Client: My target is an OmpR/PhoB-type domain-containing protein from Bacillota: MNPVEIDKHIFYDPEQKKLICDHKTIELTPYQTKILDLLVKADGHVVLRKDLMIALWQTEQYIGAGTLTTHISRLRQKLKKETGTPIICTAKGKGYYVPQTVEK

The starting nanobody is: QVKLQESGGGLVQPGESLTLSCAVSVRYFSLVPLGWYRQAPGKQREMVASIDTFGGTRYLDSVKGRFTVSRDNTKNTVKLQMNSLKPEDTAIYYCNALDLVRGRLVQYWGQGTQVTVSS

Computed backbone of the complex, before any changes:
């Protein structure tokens, strides 16, 4: 199991569900971990809002759009605070993505 | 290629139990939401149970308390424990996986396994 480099000096370990910045582990809530798992698994592709909602809650009808937006906003704020970058990008009108490092 | 293979179906008497198992071949199994659906003849396919990547579960109301879904991320399997089976549970049971392919959710289905509860 290999941690995924998602930015300079920032690694995500999908097996242990841990984010690591400059050798320090960043604690995430269960929802924050699940969101990051899904976005990193997408290999830099945009995950549509509806697809993310279905993957998280297995329904797009039960959880309002504000619930997803709230979780994304809190995660971006935490990542910015802990690592200096929000990491998660918005594709306006579509969804979210985590850019992949493609040097490999 | 994602592949799902169900097993464990069969013919049982009312009140008996069965365990269905699904072997899932996918790149990152621990990141894949999984579920069990069923379809009786002449009826629409319906979700029976689902399990997300955190182990959170959801159940059809009519099976709640009788069925238990679980996943084993080391063996890449999802199981459905079916207790107190009733004739109404007779159906083909399908394993389902939701995998992200290039950022889009794709549903993958097994071929199904028959569960028959005699009346």
């Amino acid at each position: 199991m290999n941690p995924v480099e998602i930015d300079k000096h920032i690694f995500y370990d999908p097996e242990q569900k841990k984010l690591i910045c400059d050798h320090k582990t960043i604690e995430l809530t269960p929802y924050q971990t699940k969101i990051l798992d899904l976005l990193v698994k997408a290999d830099g592709h945009v995950v549509l809002r509806k697809d993310l909602m279905i993957a998280l809650w297995q329904t797009e009808q039960y959880i309002g759009a504000g619930t997803l937006t709230t979780h994304i906003s809190r995660l971006r704020q935490k990542l910015k605070k802990e690592t200096g970058t929000p990491i998660i990008c918005t594709a306006k009108g579509k969804g979210y993505y985590v850019p992949q490092t493609v040097e490999k | 290629q994602v592949k799902l293979q169900e097993s464990g179906g069969g013919l049982v008497q009312p009140g008996e139990s069965l365990t269905l198992s699904c072997a899932v071949s996918v790149r990152y199994f621990s990141l894949v939401p999984l579920g069990w659906y069923r379809q009786a003849p002449g009826k629409q396919r319906e979700m029976v149970a689902s399990i997300d990547t955190f182990g959170g579960t959801r159940y059809l109301d009519s099976v709640k308390g009788r069925f238990t879904v679980s996943r084993d991320n080391t063996k890449n399997t999802v199981k459905l424990q079916m207790n107190s089976l009733k004739p109404e549970d007779t159906a083909i049971y399908y394993c389902n996986a939701l995998d992200l392919v290039r950022g889009r959710l794709v549903q993958y289905w097994g071929q199904g396994t028959q569960v028959t509860v005699s009346s």

How does it sit?

Consultant: All structures and binding effects here are computed, not measured, and may be mistaken. Each chain is numbered sequentially. The nanobody lies against a largely helical surface. Its CDR1 touches target D37, K41 and A55, CDR2 reaches P30, Y31, K34 and Q58, and CDR3 runs from L38 to A55, forming salt bridges with K41 and D51.

Client: What about L100->V? This CDR3 leucine rests on target L38.

Consultant: It is a poorer predicted binder, with no reliable pose. Valine may be too short to reach L38.

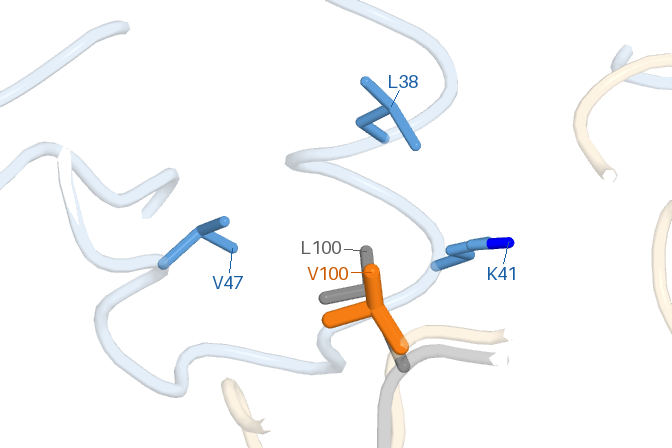
L100->V near target L38, K41 and V47, with the old side chain gray, the new one orange and target residues blue. Each close-up shows one of several predicted models, with close polar atoms joined by dashes; the text counts only contacts that most of the models share.

Client: And R104->W? The CDR3 arginine lies against target L48 and pairs with D51.

Consultant: That is predicted to be harmful, and the docking becomes uncertain. Tryptophan cannot form the salt bridge, which may explain it.

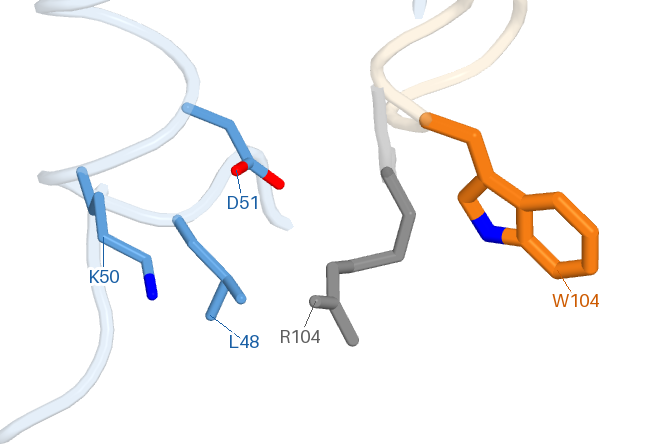
R104->W near target L48, K50 and D51.

Client: In P33->Y/D99->A, the proline touches target A55 and the aspartate pairs with target K41.

Consultant: The variant is inferior by the score and has no dependable pose. Either tyrosine's bulk or the missing charge could be responsible.

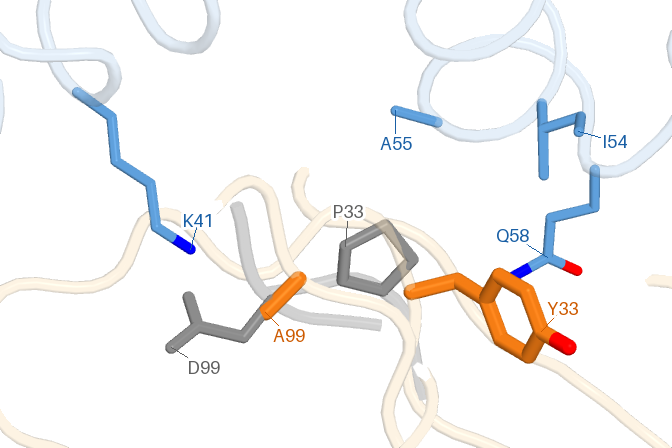
P33->Y/D99->A overlaid on the parent's pose, near target K41, I54, A55 and Q58.

Client: What of F54->E/R104->S? The CDR2 ring covers target P30, Y31, T33 and K34, while R104 meets L48 and D51.

Consultant: Together they make a poorer predicted binder that cannot be placed confidently. Removing either the ring or the salt bridge might suffice.

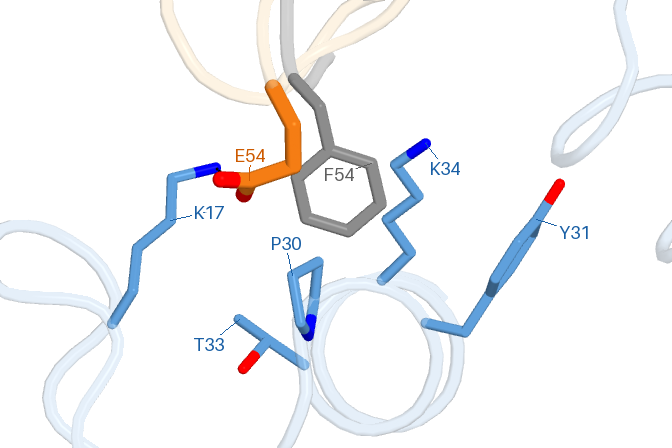
F54->E near target P30, Y31, T33 and K34.

Client: How about S50->D/D52->E in CDR2? The serine hydrogen-bonds to target Q58, and the aspartate pairs with K34.

Consultant: The pair is predicted to be harmful. Without a trustworthy pose, the contacts cannot say why.

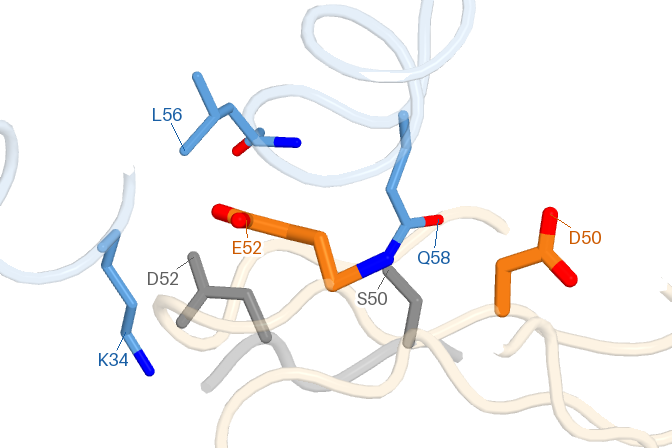
S50->D/D52->E near target K34, L56 and Q58.

Client: And L105->I? This CDR3 leucine nestles against target D51, I54 and A55, with a backbone hydrogen bond to D51.

Consultant: It is a far better predicted binder and becomes the parent sequence. Isoleucine touches the same residues, while that hydrogen bond and the one from binder S50 to target Q58 disappear. The contacts don't explain the gain, though the branched shape may fit the helix better.

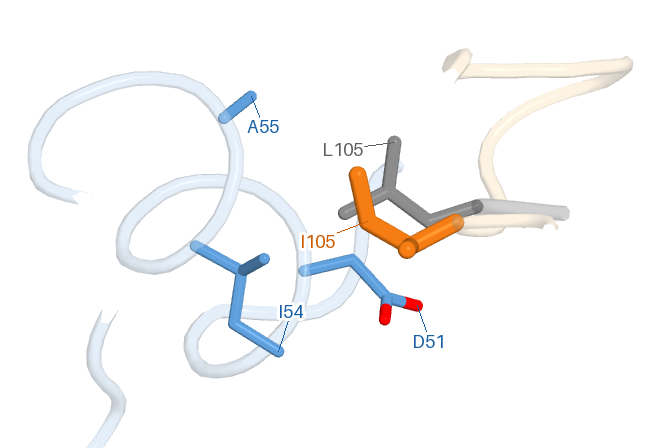
L105->I near target D51, I54 and A55.

Client: In this parent, CDR1's S30 has a backbone hydrogen bond with target K34. What does S30->R do?

Consultant: It is predicted to be harmless but no help, so serine stays. Arginine keeps the bond and adds a salt bridge to target D37, perhaps too exposed to water to count.

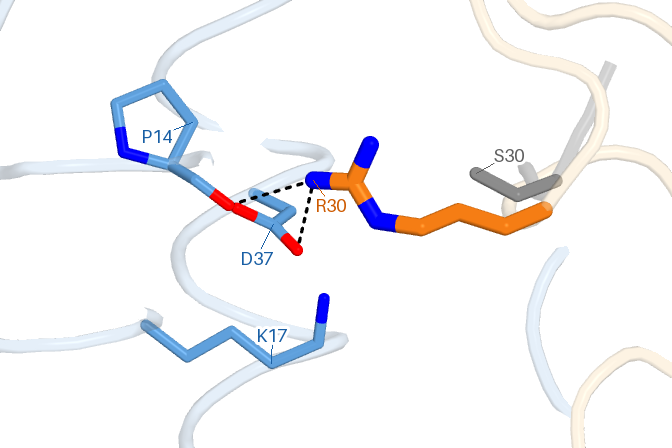
S30->R near target P14, K17 and D37.

Client: What about D52->R/R102->N? D52 now has a backbone hydrogen bond with target Q58, and CDR3's R102 leans on target H45.

Consultant: This variant is far inferior by the score, with no convincing pose. Arginine may crowd position 52, but the two effects cannot be separated.

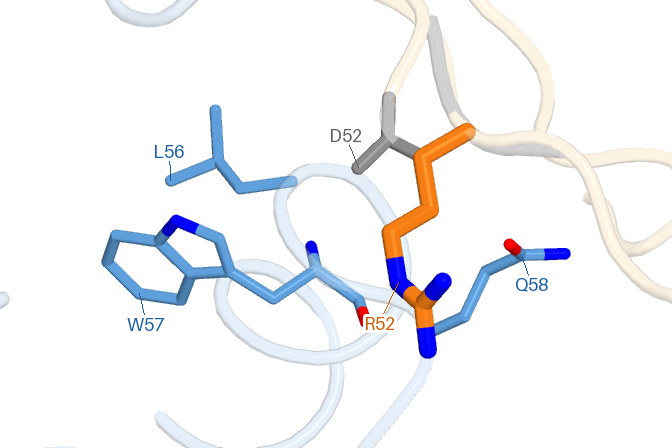
D52->R overlaid on the parent's pose, near target L56, W57 and Q58.

Client: And T53->E, where the CDR2 threonine touches target K34?

Consultant: The substitution is predicted to be very harmful, leaving the placement uncertain. Despite the nearby lysine, glutamate may end up partly buried among nonpolar groups.

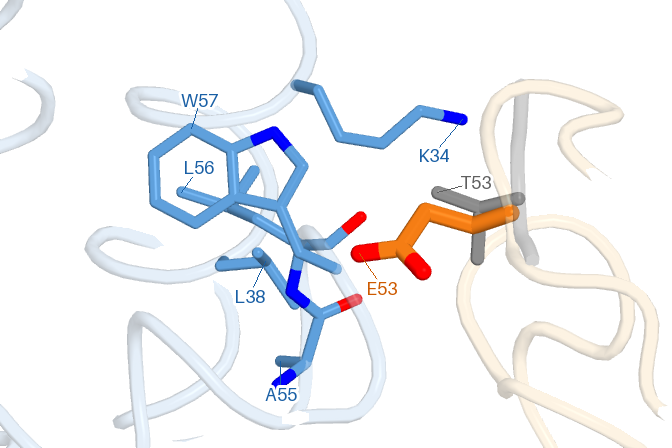
T53->E overlaid on the parent's pose, near target K34, L38, A55 and L56.

Client: Take Y28->G/S30->D in CDR1. The tyrosine contacts target M1 and K41, and the serine has its backbone bond with K34.

Consultant: That is superior by the score, and both substitutions enter the parent sequence. Glycine only grazes K41, while D30 pairs with target K17, though it sits near the like-charged D37. Binder R27 gains a backbone hydrogen bond with target K41 and a salt bridge to D43. Binder R102 hydrogen-bonds to H45, and binder F54 leaves P30. The loop may be resettling, but neither substitution can take sole credit.

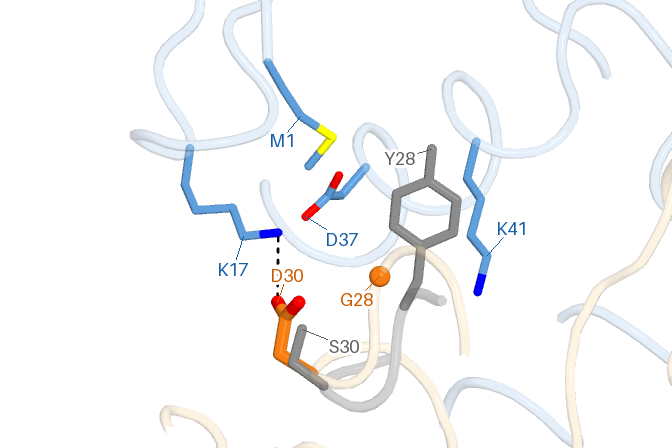
Y28->G/S30->D near target M1, K17, D37 and K41.

Client: What about D52->S? The aspartate lies against target Q58, with a backbone hydrogen bond.

Consultant: It is predicted to be neutral, and the parent keeps aspartate. Serine preserves both contacts, although binder R102 loses its hydrogen bond to target H45. The charge at 52 seems dispensable here.

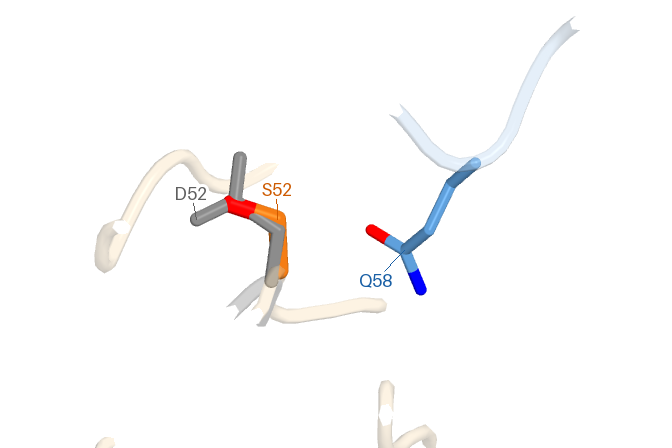
D52->S beside target Q58.

Client: And L31->W? This CDR1 leucine sits among target K34, D37, L38 and K41.

Consultant: The result is a much poorer predicted binder. Tryptophan instead contacts target K17, T33 and K34. Binder T53 gains a hydrogen bond to K34 and F54 regains P30, but binder R27 loses its bonds to K41 and D43, and D30 its bridge to K17. The ring is probably too large and displaces the loop.

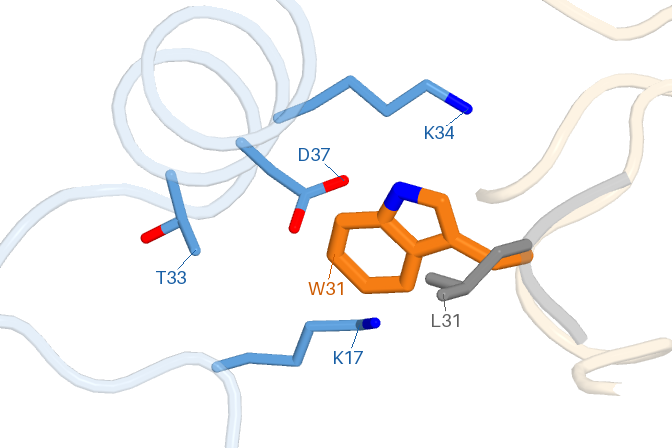
L31->W near target K17, T33, K34 and D37, with the parent overlaid on the new pose.

Client: How does T53->I fare? The threonine touches target K34 and has a backbone hydrogen bond with it.

Consultant: It is predicted to be helpful and joins the parent sequence. Isoleucine drops that bond but lies against both K34 and L56. Binder D30 gains a salt bridge to K34, while binder L31 loses touch with that lysine. A nonpolar side chain likely suits the leucine and the lysine's hydrocarbon stem, consistent with glutamate's result.

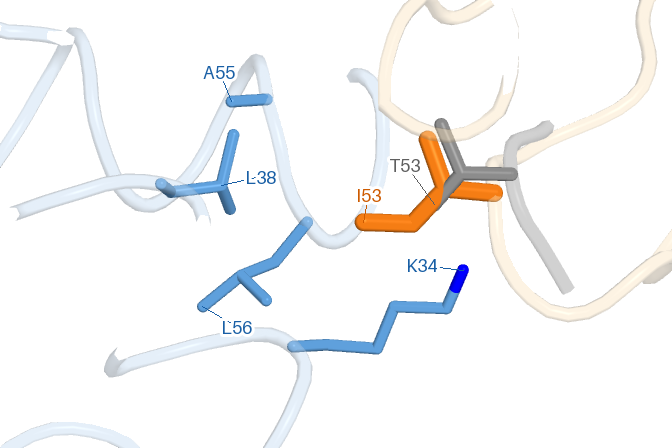
T53->I near target K34, L38, A55 and L56.

Client: Then I53->D, replacing that contact with target K34 and L56?

Consultant: By the score it is far inferior, and no reliable pose emerges. As with glutamate, burying an acid is the likely cost.

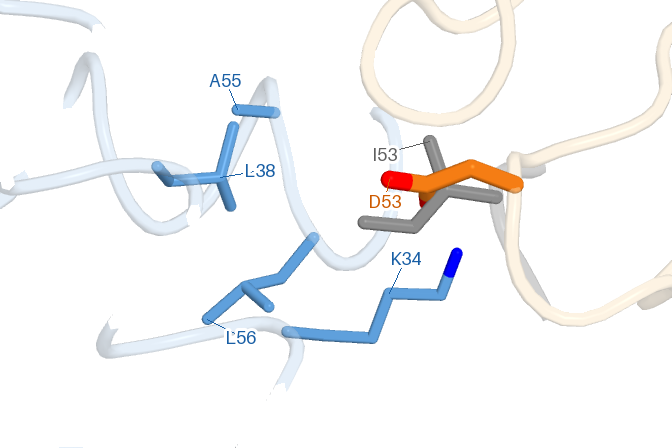
I53->D overlaid on the parent's pose, near target K34, L38, A55 and L56.

Client: What about R102->D, where the arginine rests on target H45?

Consultant: Reversing the charge is predicted to be harmless, without a gain, so arginine remains. Aspartate still touches H45, suggesting that charge matters little there.

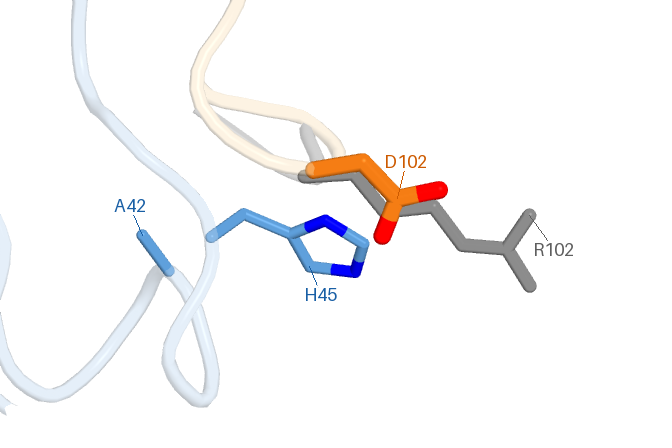
R102->D near target A42 and H45.

Client: And L34->K? This CDR1 residue has a backbone hydrogen bond with target Q58.

Consultant: It is a far poorer predicted binder, with no credible pose. A backbone contact doesn't explain that, but leucine here usually points into the nanobody's core, where lysine could unsettle the loop.

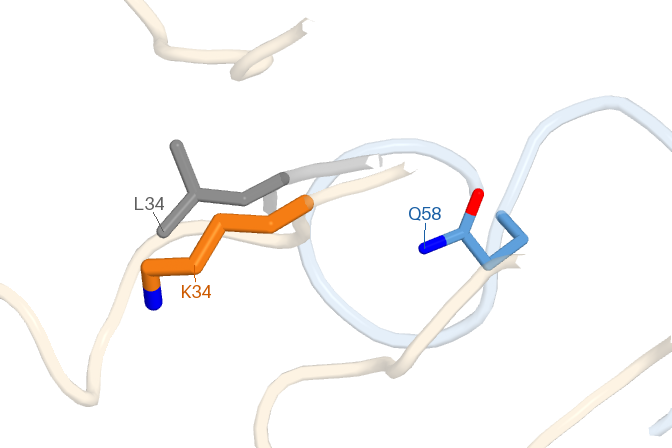
L34->K beside target Q58.

Client: Which design is best overall?

Consultant: The one carrying Y28->G/S30->D/T53->I/L105->I, a far better predicted binder than the start, with a confidently modelled interface: QVKLQESGGGLVQPGESLTLSCAVSVRGFDLVPLGWYRQAPGKQREMVASIDIFGGTRYLDSVKGRFTVSRDNTKNTVKLQMNSLKPEDTAIYYCNALDLVRGRIVQYWGQGTQVTVSS

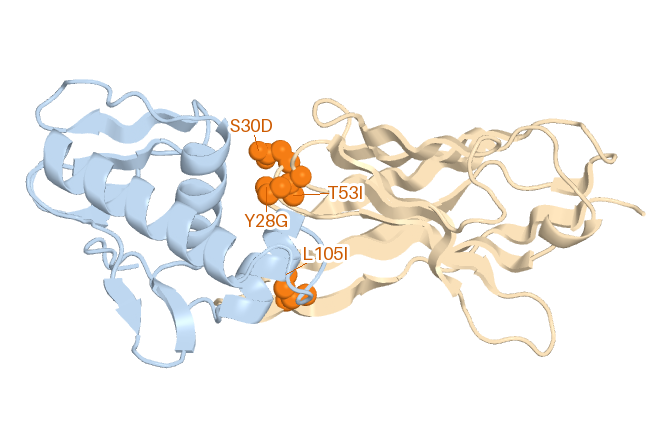
The final complex, with the target pale blue, the binder pale orange and side chains that differ from the start as orange spheres.

Client: So what does this target want?

Consultant: The predictions favor well-fitted aliphatic side chains on the binder: leucine at 31 against target D37, L38 and K41, leucine at 100 against L38 and V47, and isoleucines at 53 against K34 and L56 and at 105 against D51, I54 and A55.

Around them, the best model pairs binder R27 with target D43, D30 with K17 and K34, and D99 with K41, although these pairs' individual worth is unknown. Glycine at 28 is favored in combination with D30. Binder R104, beside target V46 and L48, looks worth keeping, as do P33 and F54 on weaker evidence. Position 52 tolerates serine, and 102 aspartate.

The predictions disfavor acids at binder position 53, tryptophan at 31 or 104, valine at 100 and lysine at 34.